# Designing a minibinder against a DUF4177 protein

The starting design is a helical minibinder of 90 residues that rests its second and third helices against the target, a DUF4177 domain-containing protein from Actinomycetota. All structures and outcomes here come from computation, so they are plausible predictions that no measurement has checked.

Target sequence, possibly one domain of the protein: MAGWGDDPELERLRGLIEEGWEVTDIVEDGNAPGGPLDTVKIAKDGATQEISSDHLAFHRYVEYLREQGA

Starting design: MEITEEIKKEVLELAREIIEELKKKNKGPLSPELLKKFSRQVQRDAYDALMGEAKKEYGDKASKFADKFVDFVESIEDEIEELIKEVFSQ

This is the structural model for those sequences.
């Protein structure tokens, strides 16, 4: 289970997408106060959430989402 | 693509260059918060460099190596942090 426990925000985001939440926006902030930060905005049935992470595995997942058309 | 000892050496050399630039732009003591910030920045830049080299050689198939590159860069996080402390102590 490499990488799973390293970023709980990535685990949470993957779970929400698996439950049917759809990506509505991706914001990459290279100058965030704590270092580079990725934010993924998701929506389902009128509800919205934002999930942010500074972990490299999360950044890789953002690349994957963009490759899928997000 | 195989991550060899030569590639690891080149990645750590790149990390040192990045850290030296960070030191030039960030005068002051290295706090735990700055160490984490710089570690995250160096990790992202190292990953991006590995992906860039893979894209030059394999084009669209470079994404096949992405998880391996993440695992590798995460595996050298302690070495990156030691480099940050070393450069900032000079």
């Amino acid at each position: 289970m490499a990488g799973w426990g390293d970023d709980p925000e990535l685990e949470r985001l993957r779970g929400l997408i698996e439950e049917g939440w759809e990506v509505t926006d991706i914001v990459e902030d290279g100058n965030a106060p704590g270092g580079p930060l990725d934010t993924v905005k998701i929506a389902k049935d009128g509800a919205t959430q934002e999930i942010s992470s500074d972990h490299l595995a999360f950044h890789r997942y953002v690349e994957y989402l963009r490759e899928q058309g997000a | 693509m195989e991550i060899t000892e030569e590639i690891k050496k080149e990645v750590l050399e790149l990390a040192r260059e990045i850290i030296e630039e960070l030191k030039k732009k960030n005068k002051g003591p290295l706090s735990p918060e700055l160490l984490k910030k710089f570690s995250r920045q160096v990790q992202r830049d190292a990953y991006d460099a590995l992906m860039g080299e893979a894209k030059k050689e394999y084009g669209d198939k470079a994404s096949k190596f992405a998880d391996k590159f993440v695992d590798f860069v995460e595996s050298i996080e302690d070495e990156i942090e030691e480099l940050i402390k070393e450069v900032f102590s000079q």

On binder helix 2, K37 and Q41 lie against the target loop G34–P36. R40 and R44 form salt bridges with target D54 and D38, respectively, and Y47 lies across target L56, H59 and E63. On helix 3, V70 and V73 touch target L56, while A66 and D67 meet target R60.

Each candidate makes replacements in the parent, the best binder so far. They carry forward only when the candidate becomes the new parent.

## 1. K37V+R44E

What does K37V+R44E do? Predicted binding is greatly reduced, and the model cannot place the binder reliably. K37 lay against target G34 and G35, while R44 paired with target D38 and hydrogen-bonded to H59. Glutamate may repel D38, though either replacement could be responsible.

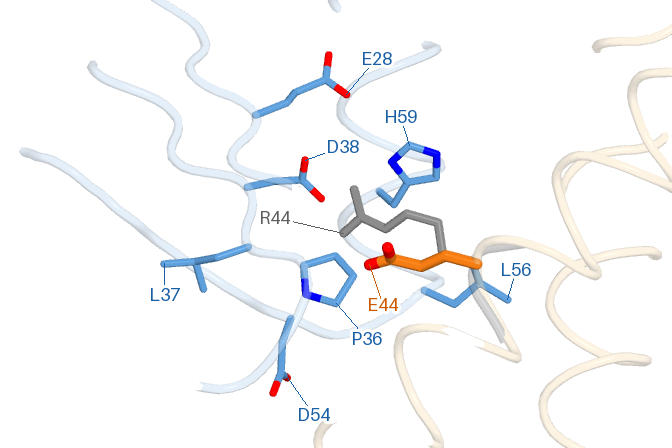
R44E is overlaid on the parent's pose, with the old side chain gray, the new one orange and target residues, including P36, D38 and H59, blue. Each close-up shows one of several predicted models, with close polar atoms joined by dashes; some don't hold up in repeat predictions, and the text doesn't count them.

## 2. K36E+V73M

How does K36E+V73M fare? It is predicted to bind worse. Position 36 loses a faint contact with target D54, and M73 meets target W4 where valine touched L56. The binder shifts, bringing its Q43 against W4 too, perhaps because the longer methionine fits the original arrangement poorly.

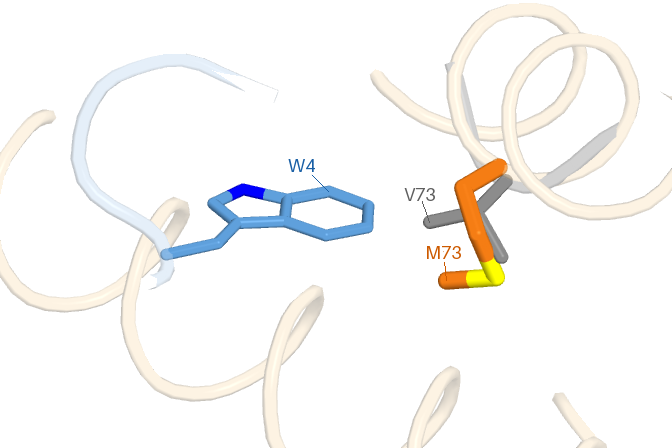
V73M is shown near target W4, with the old binder overlaid on the new pose.

## 3. D48Y+E74L

What follows from D48Y+E74L? Predicted binding is improved, and this becomes the parent. D48 and E74 sat near like charges, target E63 and D6. Now Y48 lies against target H59 and hydrogen-bonds to it, while L74 contacts target W4 and H55. Exchanging repulsion for packing probably helps, although the two contributions cannot be separated.

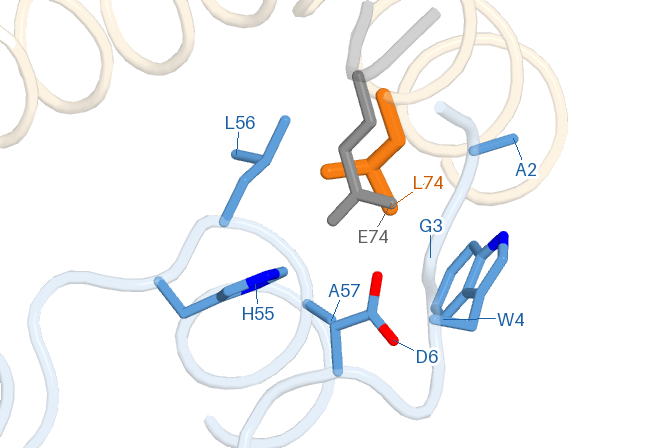
E74L is shown with target W4, D6 and H55.

## 4. E53Y+K64E

Does E53Y+K64E make a difference? Predicted binding is essentially unchanged, so the parent stays. Neither position holds a lasting contact with the target before or after, which may explain why such different chemistry is tolerated.

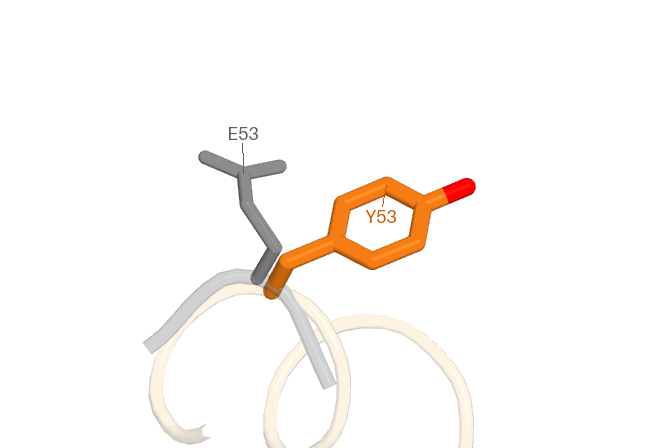
E53Y is shown with no target residue close enough to draw.

## 5. Q41I+V73I

What happens with Q41I+V73I? The pair is predicted to be advantageous and is carried forward. I41 only grazes target G35 and P36, where glutamine rested on P36. I73 keeps valine's contact with target L56, and its extra carbon may fill that spot better, but the contacts do not clearly explain the gain.

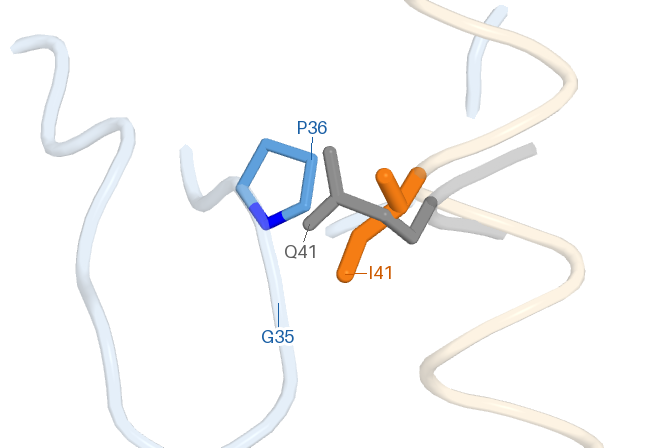
Q41I is shown beside target G35 and P36.

## 6. I41L+L74M

How does I41L+L74M compare with the parent? By the model, it is less likely to bind. L41 sits more fully on target P36, and M74 reaches target G3, W4 and H55, whereas this parent's L74 touches only H55. The added contacts leave the loss unexplained: touching more of the target need not mean fitting it better.

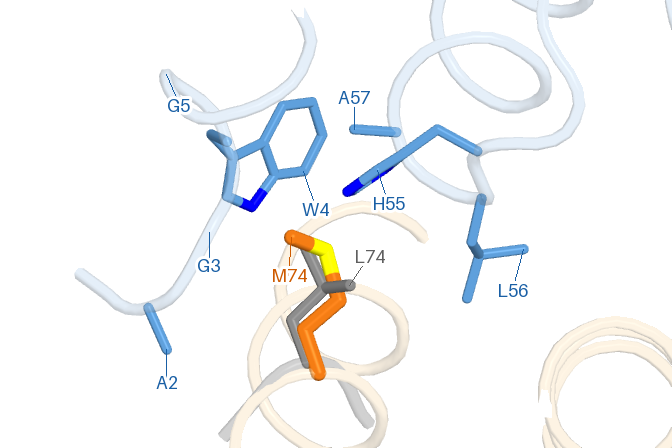
L74M is shown with target G3, W4 and H55.

## 7. K37N+D78P

What is the effect of K37N+D78P? It is predicted to impair binding severely. K37 ran along target P33–G35 and hydrogen-bonded to the P33 backbone, but the shorter asparagine touches only G34. Position 78 has no stable target contact, yet proline could distort helix 3, so both replacements are suspects.

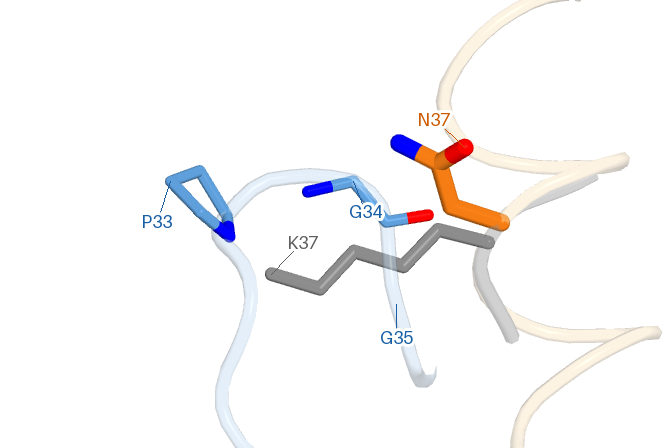
K37N is shown against target P33, G34 and G35.

## 8. K37N+E57K

And what about K37N+E57K? Predicted binding is again greatly reduced. N37 hydrogen-bonds to the backbone of target G34 but gives up P33 and G35, while position 57 stays out of the interface. Two large losses sharing K37N suggest that lysine's reach along this loop matters.

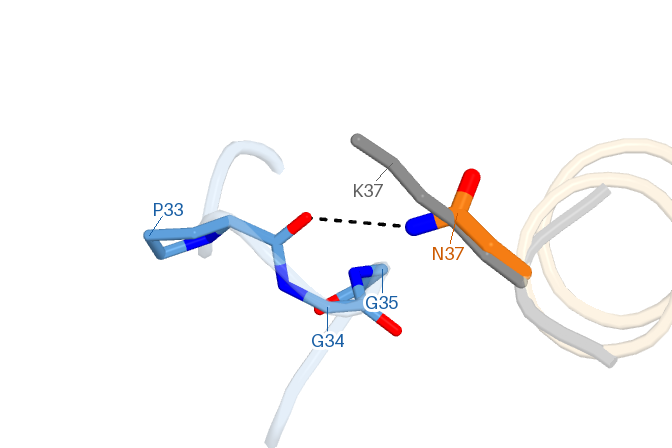
K37N is shown beside the target loop P33–G35.

## 9. R44L+D67L

Where does R44L+D67L lead? This candidate is predicted to bind worse. L44 still touches target P36 and H59, and L67 still touches target W4. However, the salt bridges to target D38 and R60 disappear, along with position 44's hydrogen bond to H59. Leucine's packing apparently cannot cover the combined loss.

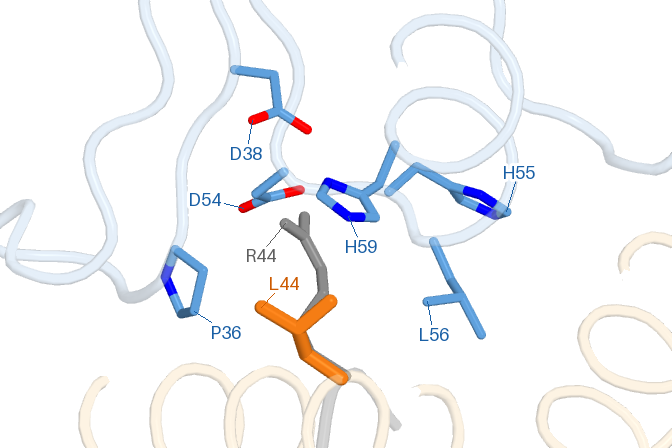
R44L is shown with target P36, D38 and H59.

## 10. Y47T+A66Y

How does the design respond to Y47T+A66Y? The pair is predicted to be very damaging. Y47 spanned target L56, H59 and E63 and hydrogen-bonded to E63, whereas threonine hardly reaches L56. Y66 touches target R60, as alanine did. Losing the ring at 47 is a plausible cause, though bulk at 66 may contribute.

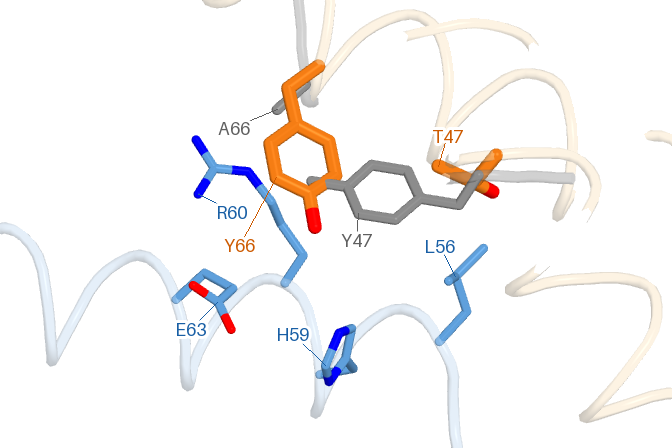
Y47T+A66Y is shown with target L56, H59, R60 and E63.

## 11. R44K+L74D

What comes of R44K+L74D? The model finds it far less likely to bind and gives no dependable placement. Lysine keeps the charge but lacks the broad hydrogen-bonding tip of arginine, which engaged target D38 and H59. Aspartate replaces a leucine that touched target H55, and may revive the repulsion with target D6.

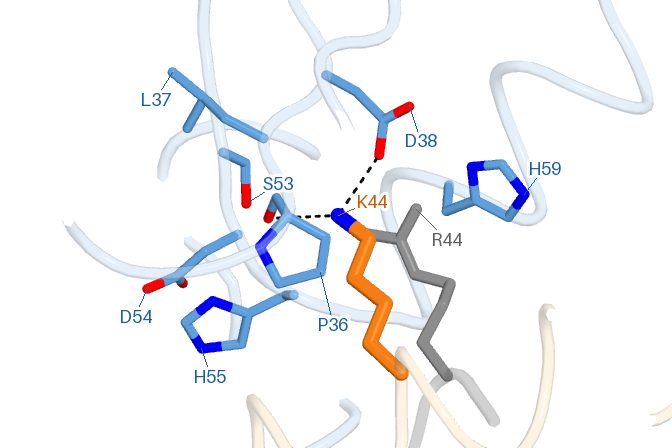
R44K is shown near target P36, D38 and H59.

## 12. Y47D+Y48L

What does Y47D+Y48L change? Predicted binding is sharply reduced. D47 keeps target L56 but loses H59 and E63, and it pairs with target R60 while binder D67 loses that salt bridge. L48 gives up tyrosine's hold on target H59. The two rings probably supply packing and hydrogen bonds that the smaller residues cannot.

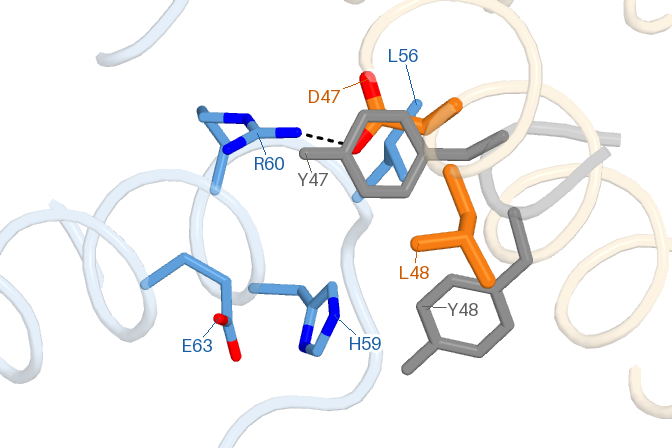
Y47D+Y48L is shown with target L56, H59, R60 and E63.

## 13. A66D+V70Y

How does A66D+V70Y turn out? It is predicted to bind much worse. D66 gains a salt bridge with target R60, and Y70 extends beyond valine's contacts to target A2, G3, A57 and D6. Meanwhile, binder Y47 loses target E63, and binder D67 loses target W4. The larger side chains seem to gain contacts at their neighbours' expense.

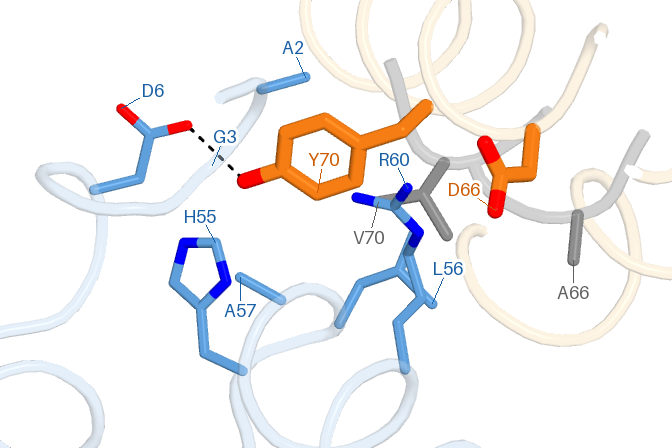
A66D+V70Y is shown with target A2, G3, D6, L56 and R60.

## 14. Y47M+S63K

What results from Y47M+S63K? It is predicted to impair binding. M47 retains target L56 but loses H59 and the hydrogen bond to target E63. Binder K63 drops serine's marginal contacts with target R60 and E67. A hydrophobic chain at 47 appears to do only part of tyrosine's job.

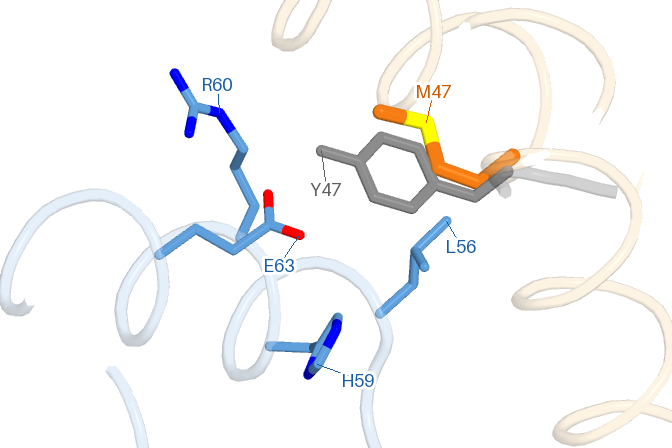
Y47M is shown beside target L56, H59, R60 and E63.

## 15. R40L+V70F

What does the model make of R40L+V70F? The candidate is far less likely to bind, and its placement is uncertain. Leucine cannot reproduce R40's salt bridge with target D54, and phenylalanine may be too large for valine's place against target L56 and R60. Either could explain the result.

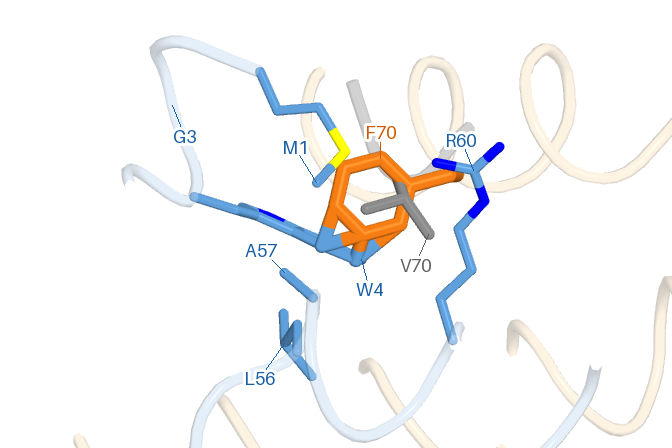
V70F is shown among target W4, L56, A57 and R60.

## 16. R40F+A66G

How does R40F+A66G perform? Predicted binding is heavily reduced. F40 still touches target D54 but loses the salt bridge and the contact with target H55. G66 scarcely reaches target R60, and glycine may also loosen the helix. Both candidates lacking R40 are consistent with a role for its charge, though neither isolates it.

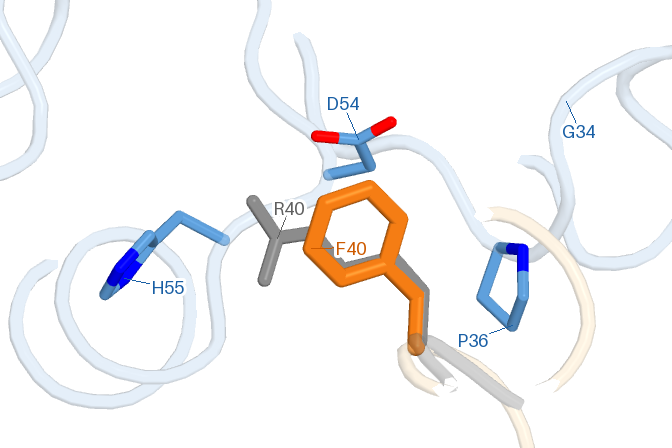
R40F is shown with target G34, P36, D54 and H55.

## 17. K36H+R44Y

What is the outcome of K36H+R44Y? The pair is predicted to be tolerated, with about the same binding, and the parent is kept. H36 exchanges lysine's salt bridge with target D54 for a hydrogen bond and packing. Y44 loses arginine's polar links but lies across target P36, L56 and H59. Broad packing may compensate, so the bridge to target D38 appears dispensable here.

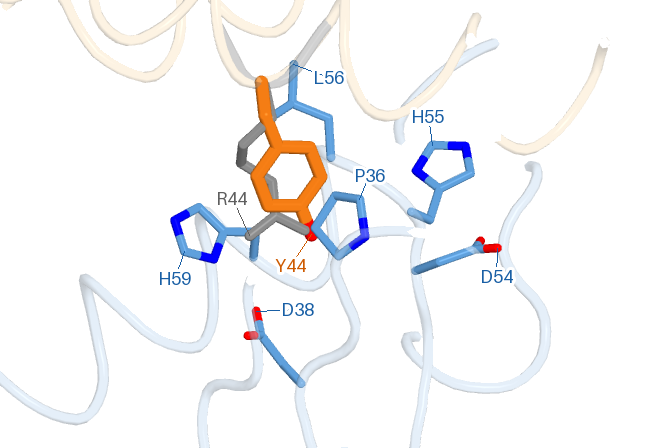
R44Y is shown with target P36, D38, L56 and H59.

## 18. I41V+R44T

What does I41V+R44T bring? It is predicted to be highly damaging. V41 skims target G35 and P36, much as isoleucine did. T44 keeps only target P36, losing D38 and H59. Set beside the tyrosine result, this suggests that position 44 needs size and reach.

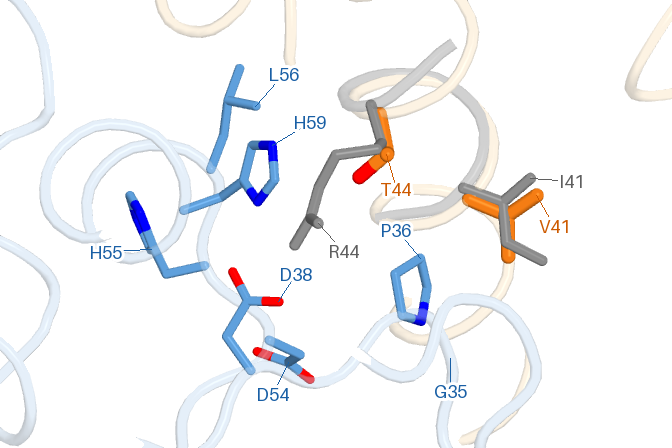
I41V+R44T is shown with target G35, P36, D38 and H59.

## 19. L12F+E77K

How does L12F+E77K affect the design? It is predicted to improve binding and becomes the parent. Neither position 12 in helix 1 nor position 77 in helix 3 has a persistent target contact, before or after. Internal packing or overall charge might be involved, but direct contacts offer no explanation.

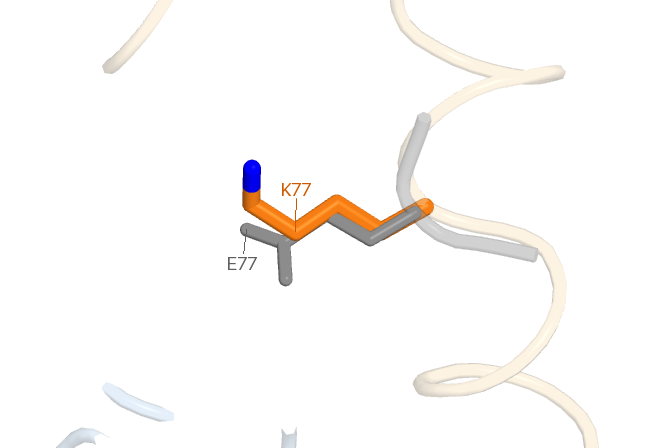
E77K is shown with no target residue near enough to draw.

## What this target wants from a binder

The best design carries L12F+Q41I+D48Y+V73I+E74L+E77K. It has a confidently modelled interface and is predicted to bind far better than the start.

Final design: MEITEEIKKEVFELAREIIEELKKKNKGPLSPELLKKFSRIVQRDAYYALMGEAKKEYGDKASKFADKFVDFILSIKDEIEELIKEVFSQ

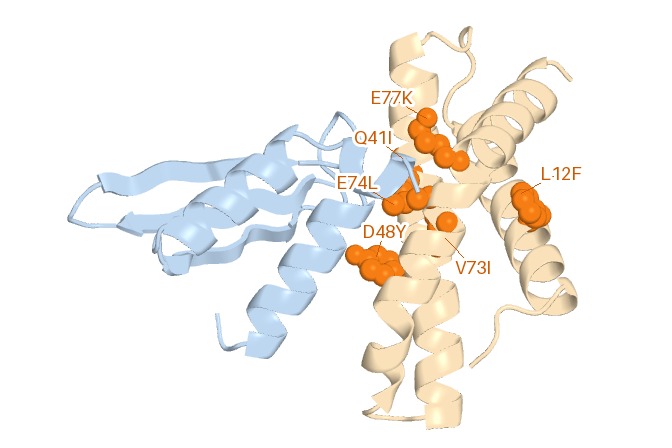
The final complex shows the target in pale blue and the binder in pale orange, with side chains that differ from the start as orange spheres.

Because replacements come in pairs, preferences at single positions are inferences. On helix 2, the predictions favor long, positive side chains: K37 along target P33–G35 and R40 against target D54. Position 44 suits a large residue spanning target P36 and H59, either arginine or, alongside binder H36, tyrosine. Tyrosines at 47 and 48 combine packing with hydrogen bonds to target E63 and H59.

On helix 3, the predictions favor compact A66 and V70 against target R60, with binder D67 supplying the opposite charge. Hydrophobic I73 and L74 cover target L56, W4 and H55.

The predictions argue against acids at 48 and 74, short side chains at 37, 44 and 47, hydrophobic replacements at 40, and aromatic rings at 70. They favor preserving the fit across both helices over simply adding contacts.